Q: One glutamate on a helix of the copper chaperone CopZ, from Actinomycetes, faces charged side chains from both chains of a designed antibody Fv. How do edits to the antibody fare around this residue and its neighbours?

The target sequence is: MNTATYKVTGMTCNGCANKVKNLLSELDGVDAVEVDLAAGRATLRASRGIDEARVVETLEEAGYEAARA

The starting heavy and light chains are: VH: QVQLVESGGGVVRPGRSLRLSCAASGFTIIDFSMNWVRQAPGKGLEWVAYILAKTNIVYYRDSVKGRFTISRDDSKNTLYLQMNSLRTEDTAVYYCARDIKLRVGVPLTPEGAEVWGLGTTVTVSS VL: DIVMTQSPLSLSVTPGEPASISCRSSQSVVIGGFFHLLDWYLQKPGHSPQLLIYLASNRDSGVPDRFSGSGSGTEYTLKISRVEAEDVGVYYCMQRRQSPRTFGQGTKLEIK

Predicted complex (target, then binder):
């Protein structure tokens, strides 16, 4: 799967949504990140597949609870 | 109160195995990322292994990969380190540590604070 | 692996005087442009390590405000504004930007 959506708890404003977007965009192989603040979701596209362990770890280390949606 | 208690350390010969346990109380172990950290006599801290909260995703330092296995048993609220093919350089005090749980915009509370056990000693000698 | 180098390795301070410990990483410990995945620990004699500072500059619960952390990229500093007798021990920086997590060598702080 080259696309995955994660439920991200802790995004309370547009500033948080932008930080989450920047954070996930730096992950290896991630081509695009779309954040839906109202839904509390982030969608990643990755041409070489998505390393879910890395996504969840990265979000948790920054203070955002994350789970595959 | 939040507490971690390690056990299972001992003196063993090289090539033998030990299983360390870390019993958690005052919190649910699956909700936190958990670590094993070791300290050889008179030396600094060395991270050994990590299991990510709410998952079975694990990480190891290179020198223990293939020999050590980190795991947890949610029904016993206990973290484990299975140590196989032990070597003299594995001699250390082994600490169990609960990672800090941070949430953006939320002040850190004791419920999310980092916690360490008192350690259990592993000695590997001939 | 990211190598963490602390300076100095030993520090002797008169009570009431400031102390400063630096930590250099072999590569950046920043992710997302904002998150400094660098923590500071104190291990008092005969005790387990305890977290002092997380994400470079945030004090853990119960840590006195005389402790402060700062830095960016590959250079980080822990400062103690007025050293007290209870501050004796070994201080470690630790990065969690990438696996494996790595500690600095430690800085032993003693009272002069």
């Amino acid at each position: 799967m080259n696309t995955a959506t994660y439920k991200v708890t802790g995004m309370t404003c547009n500033g948080c949504a932008n930080k989450v977007k920047n954070l996930l965009s730096e992950l290896d192989g991630v081509d695009a990140v779309e954040v839906d603040l109202a839904a509390g979701r982030a969608t990643l596209r990755a041409s070489r597949g998505i390393d879910e362990a890395r996504v969840v770890e990265t979000l948790e280390e920054a203070g955002y609870e994350a789970a595959r949606a | 109160q939040v507490q971690l208690v390690e056990s299972g350390g001992g003196v063993v010969r090289p090539g033998r195995s030990l299983r360390l346990s870390c019993a958690a109380s005052g919190f649910t172990i699956i909700d936190f990322s958990m670590n094993w950290v070791r300290q050889a006599p008179g030396k600094g801290l060395e991270w050994v292994a990590y299991i990510l909260a709410k998952t079975n995703i694990v990480y190891y330092r290179d020198s223990v990969k293939g020999r050590f296995t980190i795991s947890r048993d949610d029904s016993k609220n206990t973290l484990y380190l299975q140590m196989n093919s032990l070597r003299t350089e594995d001699t250390a005090v082994y600490y169990c540590a609960r990672d800090i749980k941070l949430r953006v915009g939320v002040p850190l509370t004791p419920e999310g604070a980092e916690v360490w056990g008192l350690g259990t000693t592993v000695t590997v000698s001939s | 692996d990211i190598v963490m180098t602390q300076s100095p390795l030993s520090l002797s301070v008169t009570p009431g005087e400031p102390a400063s410990i630096s930590c250099r990483s072999s590569q950046s410990v920043v992710i997302g442009g904002f998150f400094h995945l660098l923590d500071w620990y104190l291990q008092k004699p005969g005790h387990s390590p305890q977290l002092l500072i997380y994400l470079a500059s945030n004090r853990d619960s119960g840590v006195p405000d005389r402790f402060s952390g700062s830095g960016s990229g590959t250079e980080y500093t822990l400062k103690i504004s007025r050293v007290e007798a209870e501050d004796v021990g070994v201080y470690y920086c630790m990065q969690r930007r990438q696996s494996p997590r790595t500690f600095g060598q430690g800085t032993k702080l003693e009272i002069k």

A: That glutamate is target E61, which starts out salt-bridged to light R96 and light R101, with heavy D99 nearby. Every structure and outcome here is a computed prediction, and none is a laboratory measurement. Antibody residues are marked heavy or light and numbered sequentially along each chain.

Q: How does the candidate with heavy K54R, in CDR-H2, fare?

A: It is predicted to be neutral. The lysine forms a salt bridge with target E65, on a strand, while the arginine only grazes that residue. Keeping a positive charge nearby may be enough. The starting design stays in place.

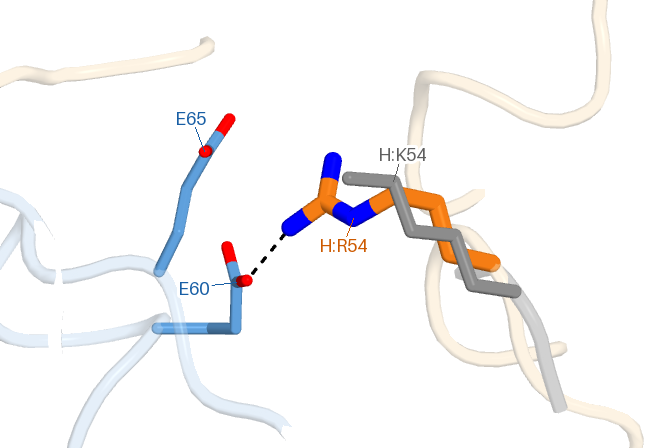
Heavy K54R is shown with the old side chain in gray, the new one in orange and target E60 and E65 in blue. Throughout, dashed lines are the polar contacts of just the one model drawn; the text counts only contacts that most of the models share.

Q: And heavy K54Y, at the same position?

A: That is a predicted loss. The lysine's salt bridge to target E65 goes, and the tyrosine cannot be placed reliably. Since arginine is tolerated, the position seems to prefer a flexible, positive side chain to a neutral ring.

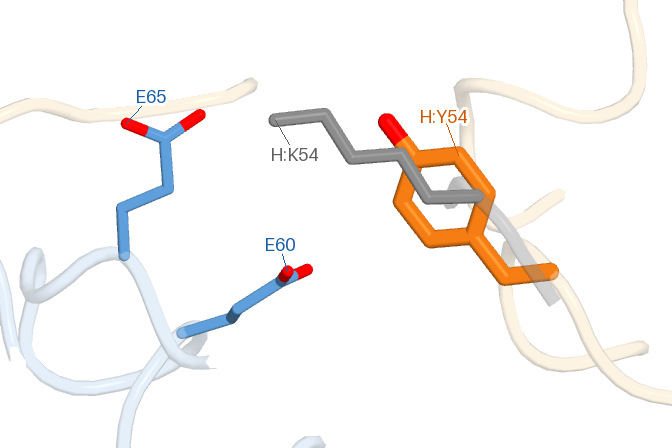
Heavy K54Y appears beside target E60 and E65.

Q: What does light I31V do in CDR-L1?

A: Predicted affinity is about the same, so isoleucine stays. Both side chains rest against target L23, which suggests that valine can maintain this hydrophobic contact despite being a carbon smaller.

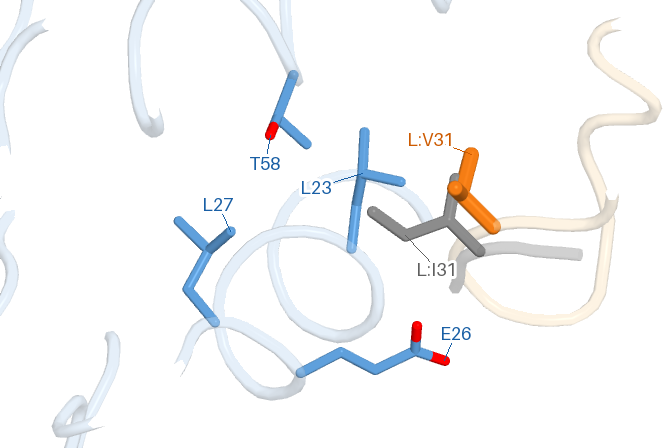
Light I31V is drawn with target L23, E26, L27 and T58.

Q: What about heavy Y50N, in CDR-H2?

A: It is expected to make little difference and is not kept. In this design the tyrosine only brushes target E57 and E61, so there may be little to lose. The asparagine's placement is uncertain.

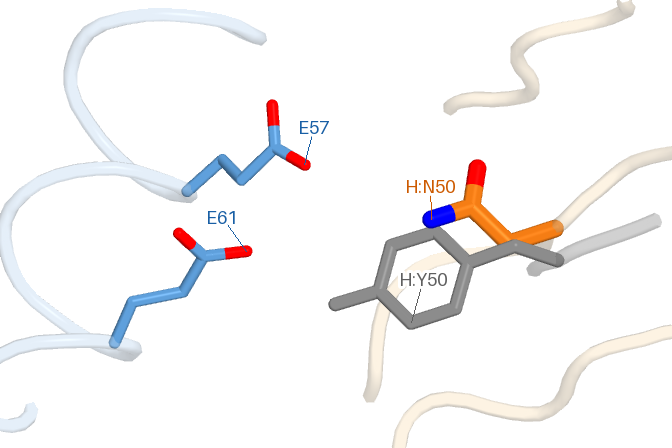
Heavy Y50N is shown near target E57 and E61.

Q: How does light R96L, in CDR-L3, compare?

A: It is predicted to diminish binding. The arginine lies against target E61 and forms a salt bridge with it, whereas the leucine has no well-defined position. Taking a positive partner away from that carboxylate is the likely cost.

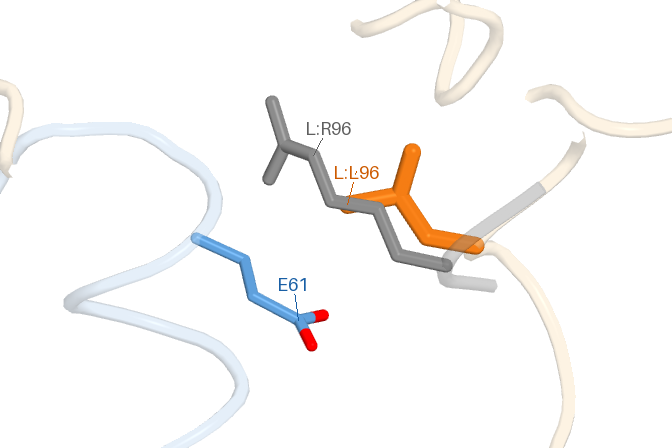
Light R96L is pictured with target E61.

Q: What happens with heavy D99R, in CDR-H3?

A: This is a predicted gain, and the candidate becomes the best design so far. The aspartate puts a negative charge close to target E61. Arginine instead presses against that glutamate and forms a salt bridge, while light R101 picks up a salt bridge to target E57. Turning repulsion into attraction probably accounts for the improvement.

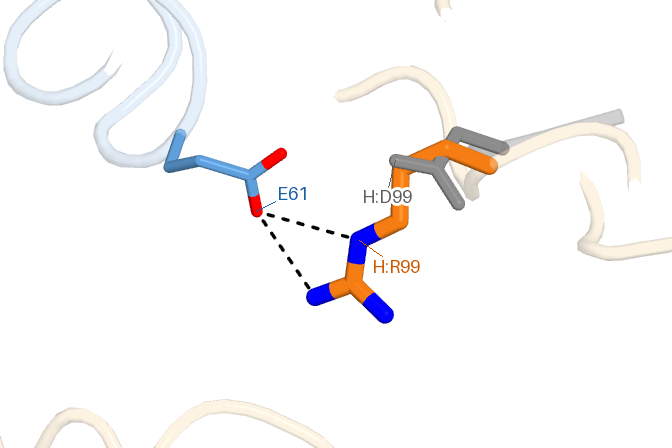
Heavy D99R is seen next to target E61.

Q: With heavy R99 carried forward, what does light G32E do in CDR-L1?

A: It is expected to hurt. The glycine's backbone hydrogen-bonds to target E26, and the glutamate replacing it has no dependable placement. An acid may be repelled by target E26, or the loop may need glycine's backbone freedom.

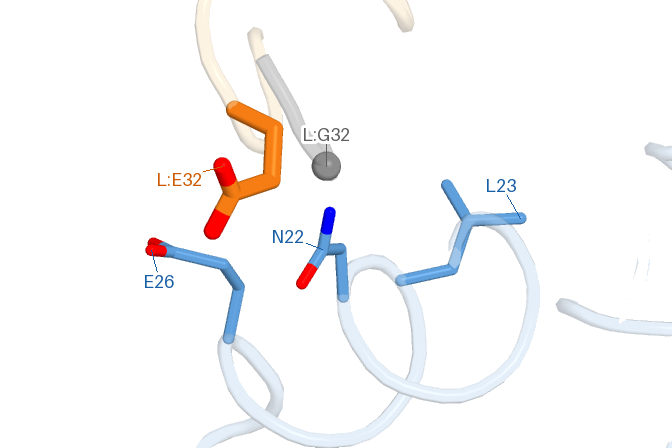
Light G32E is displayed with target N22, L23 and E26.

Q: And heavy V58T, in CDR-H2?

A: The prediction is essentially unchanged, and valine stays. Neither residue makes lasting contact with the target, so exchanging a methyl group for a hydroxyl presumably matters little to the interface.

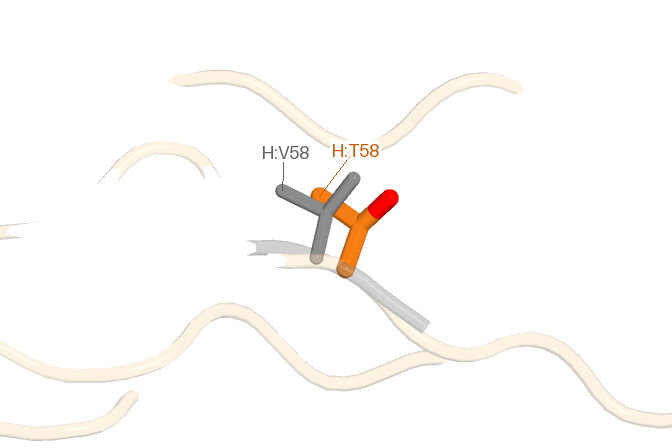
Heavy V58T is shown with no target residue close enough to draw.

Q: What does light R96L do when made on the best design so far?

A: Here it is predicted to be beneficial, and it is kept alongside heavy R99. Leucine gives up the salt bridge but still lies against target E61. Light I31 gains contact with target L27 and T58, while heavy Y59 loses its hydrogen bond and packing with target E57.

The only sequence difference from the earlier light R96L candidate is heavy D99R. Plausibly, once heavy R99 pairs with target E61, the charge at light 96 becomes dispensable and a compact nonpolar side chain fits better. An edit's value can reverse when its surroundings change.

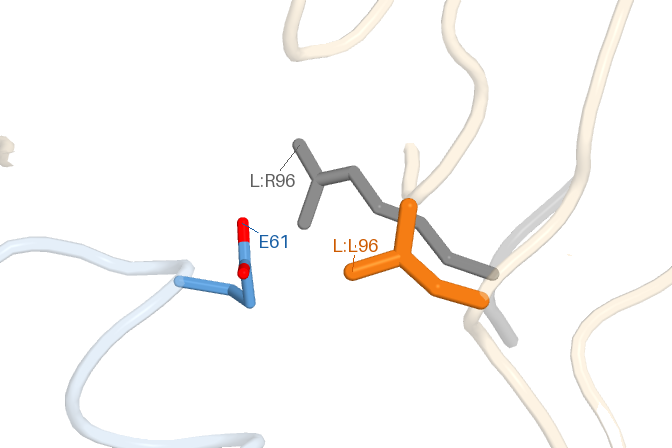
Light R96L is drawn alongside target E61.

Q: How does light L37H, in CDR-L1, fare on that design?

A: Predicted affinity is far lower. Leucine only skims target T58 and E61; histidine sits more firmly against target E61, and light I31 loses contact with target T58. A polar ring may disturb the local packing, though these modest shifts do not explain so large a loss.

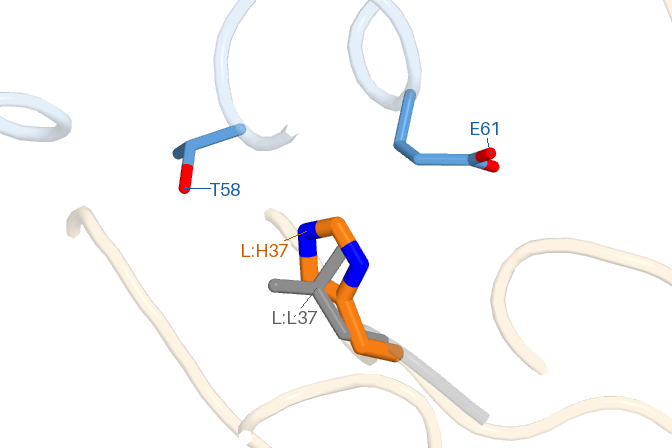
Light L37H appears with target T58 and E61.

Q: What about light F35I, in the same loop?

A: It is predicted to be deleterious. The phenylalanine reaches target K19, L23 and A62. Isoleucine retains target L23 and A62, and light L37 settles against target E61. The smaller side chain, branched close to the backbone, may fit this patch less well.

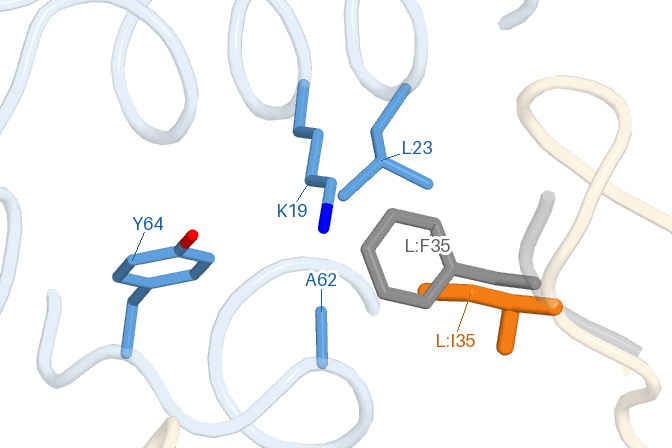
Light F35I is shown among target K19, L23, A62 and Y64.

Q: What comes of heavy Y50R?

A: The result is a predicted loss. In the best design so far, the tyrosine lies against target E57 and hydrogen-bonds to it. Arginine keeps the packing and forms salt bridges with target E57, E60 and E61, while light I31 loses target L27.

The new contacts look attractive and do not account for the outcome. With heavy R99 and light R101 already serving this acidic patch, another arginine may not repay the cost of shedding its water.

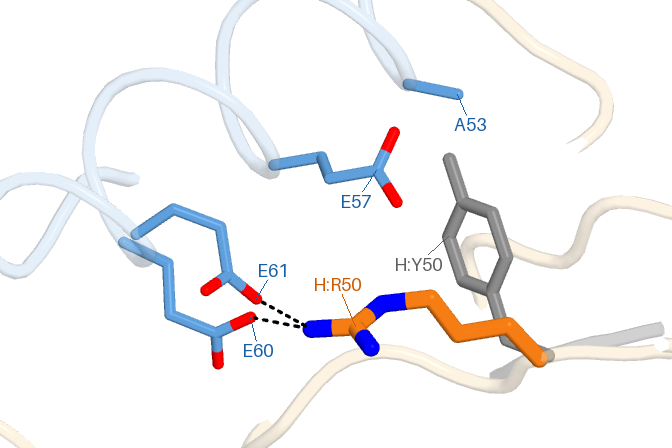
Heavy Y50R is pictured with target A53, E57, E60 and E61.

Q: And light S99Y, in CDR-L3?

A: That edit is expected to hurt badly. Serine has only glancing contact with target R54 and E57. Tyrosine leans on target E57 and hydrogen-bonds to it, but light I31 parts from target T58. The bulky ring may shift how the light chain sits, although the contacts leave the size of the loss unexplained.

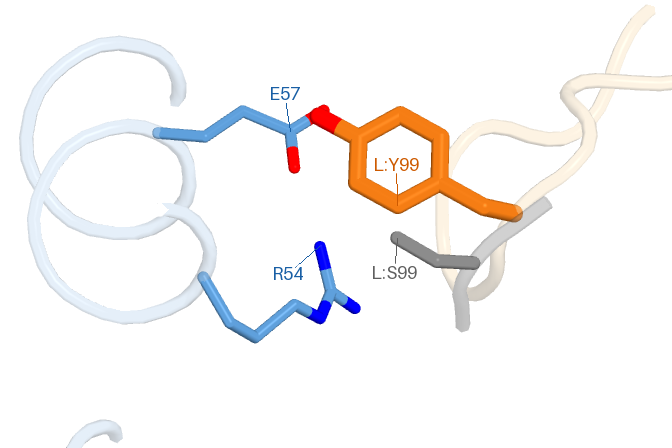
Light S99Y is seen beside target R54 and E57.

Q: How does heavy L52I, in CDR-H2, turn out?

A: It is predicted to be neutral, so leucine remains. Both isomers touch target V56 and E57. Isoleucine also reaches target A53, and heavy Y59 regains packing with target E57. Either hydrophobic shape appears adequate on this stretch of helix.

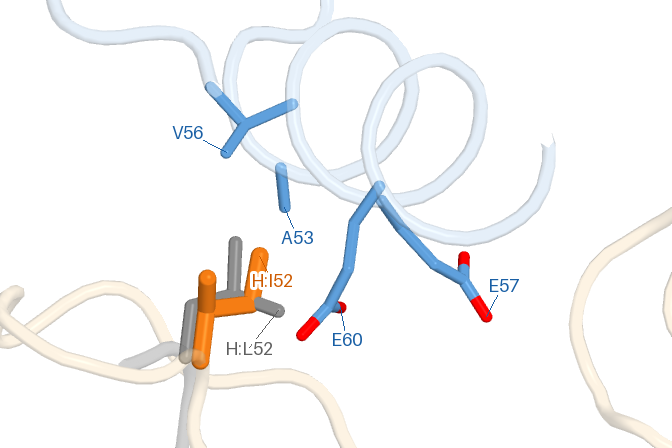
Heavy L52I is displayed with target A53, V56, E57 and E60.

Q: What does light F35V do?

A: It brings a large predicted loss. Valine holds on to target L23 but lacks phenylalanine's contacts with target K19 and A62. Light F34 gains contact with target L23, and light I31 loses target L27. Valine is probably too short to span from target L23 to A62, which isoleucine still manages.

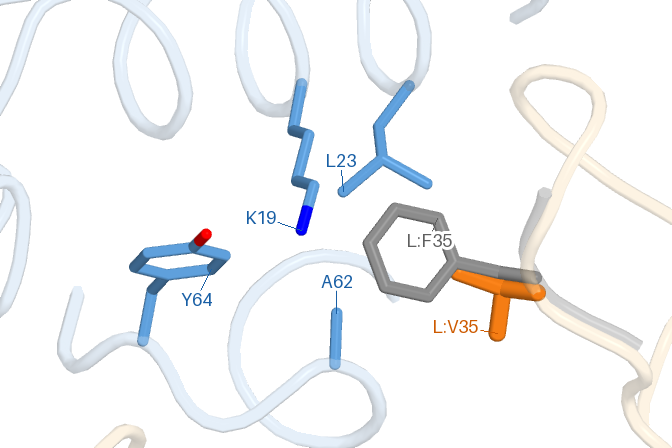
Light F35V is drawn with target K19, L23, A62 and Y64.

Q: And light F35G?

A: It is predicted to diminish binding sharply. With the ring gone, the position has no persistent contact with the target. Light F34 trades target K19 for A62, and light I31 loses target L27 and T58. This suggests that the side chain at light 35 both covers the target and supports its neighbours in the loop.

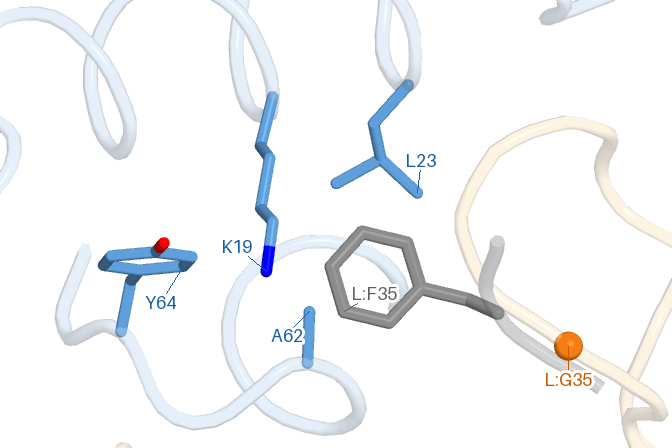
Light F35G appears near target K19, L23, A62 and Y64.

Q: What happens with light R101G, in CDR-L3?

A: Predicted affinity is much lower. The arginine forms salt bridges with target E57 and E61, about a helical turn apart. Glycine, whose position is poorly defined, has no side chain to replace them. Lost charge pairing is the likely cause, perhaps along with a looser loop.

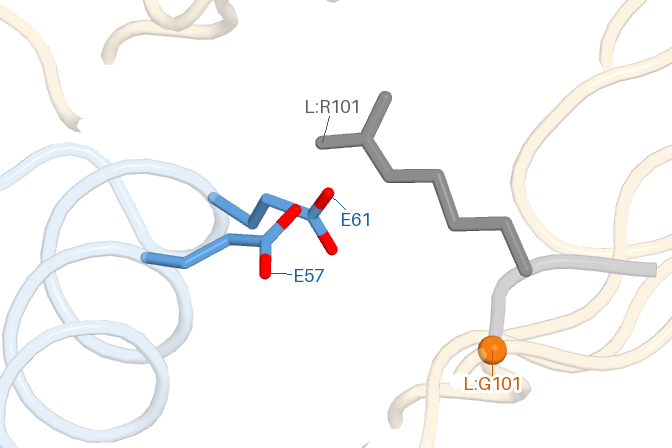
Light R101G is shown with target E57 and E61.

Q: How does light F35L fare?

A: It is predicted to boost binding, and the edit is kept. Leucine retains phenylalanine's contacts with target L23 and A62, gives up target K19 and adds target E61. Light F34 now touches target L23 and light L37 rests on target E61, although light R101 loses its salt bridge to that glutamate.

Every replacement at light 35 loses target K19, so that contact cannot explain their order. Shape is a likelier reason: leucine has more reach than valine or glycine, branches farther from the backbone than isoleucine, and may nestle in more easily than a rigid ring.

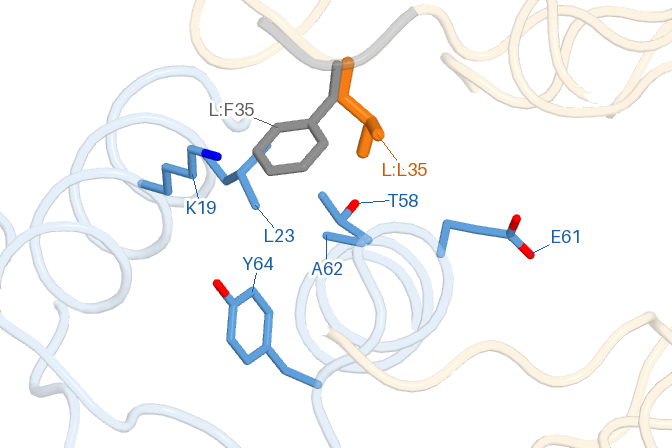
Light F35L is pictured among target K19, L23, T58, E61, A62 and Y64.

Q: Which design is best overall?

A: The one combining heavy D99R, light R96L and light F35L. It shows a large predicted gain over the start, with moderate confidence in the modelled interface.

Its sequences are: VH: QVQLVESGGGVVRPGRSLRLSCAASGFTIIDFSMNWVRQAPGKGLEWVAYILAKTNIVYYRDSVKGRFTISRDDSKNTLYLQMNSLRTEDTAVYYCARRIKLRVGVPLTPEGAEVWGLGTTVTVSS VL: DIVMTQSPLSLSVTPGEPASISCRSSQSVVIGGFLHLLDWYLQKPGHSPQLLIYLASNRDSGVPDRFSGSGSGTEYTLKISRVEAEDVGVYYCMQLRQSPRTFGQGTKLEIK

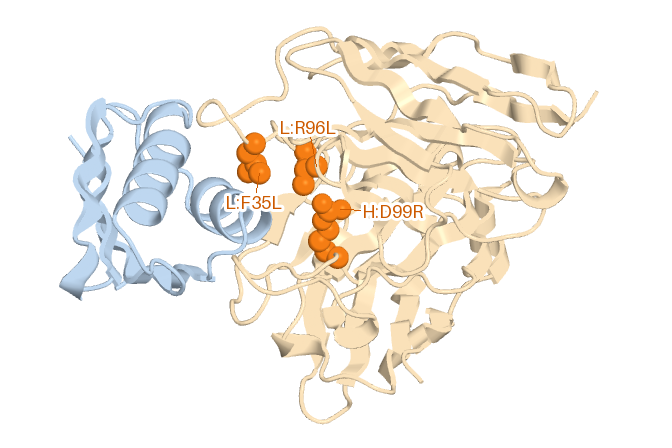
The whole final complex is shown with the target in pale blue, the binder in pale orange and the side chains that differ from the start as orange spheres.

Q: What does this target want from a binder?

A: The predictions favor well-placed positive charges opposite its glutamates: heavy R99 at target E61, light R101 at target E57, and lysine or arginine at heavy 54 near target E65. Neutral hydrogen bonds accompany them, from heavy Y50 to target E57 and from heavy S33 to target E60.

They also favor fitted hydrophobic side chains. That means leucine at light 35 across target L23 and A62, leucine at light 37, and leucine at light 96 provided heavy R99 is present. Light 31 accepts isoleucine or valine, at least in the starting design, and heavy 52 accepts leucine or isoleucine. Backbone hydrogen bonds join light G32 to target E26 and heavy V104 to target G63, though no candidate tests heavy V104 or S33.

The predictions disfavor acids at heavy 99 or light 32, glycine at light 101, and short or beta-branched residues at light 35. They also count against tyrosine at heavy 54 or light 99, histidine at light 37 and arginine at heavy 50. Several of these add contacts and still lower predicted affinity, so each new contact has to be weighed against the charges and packing already around it.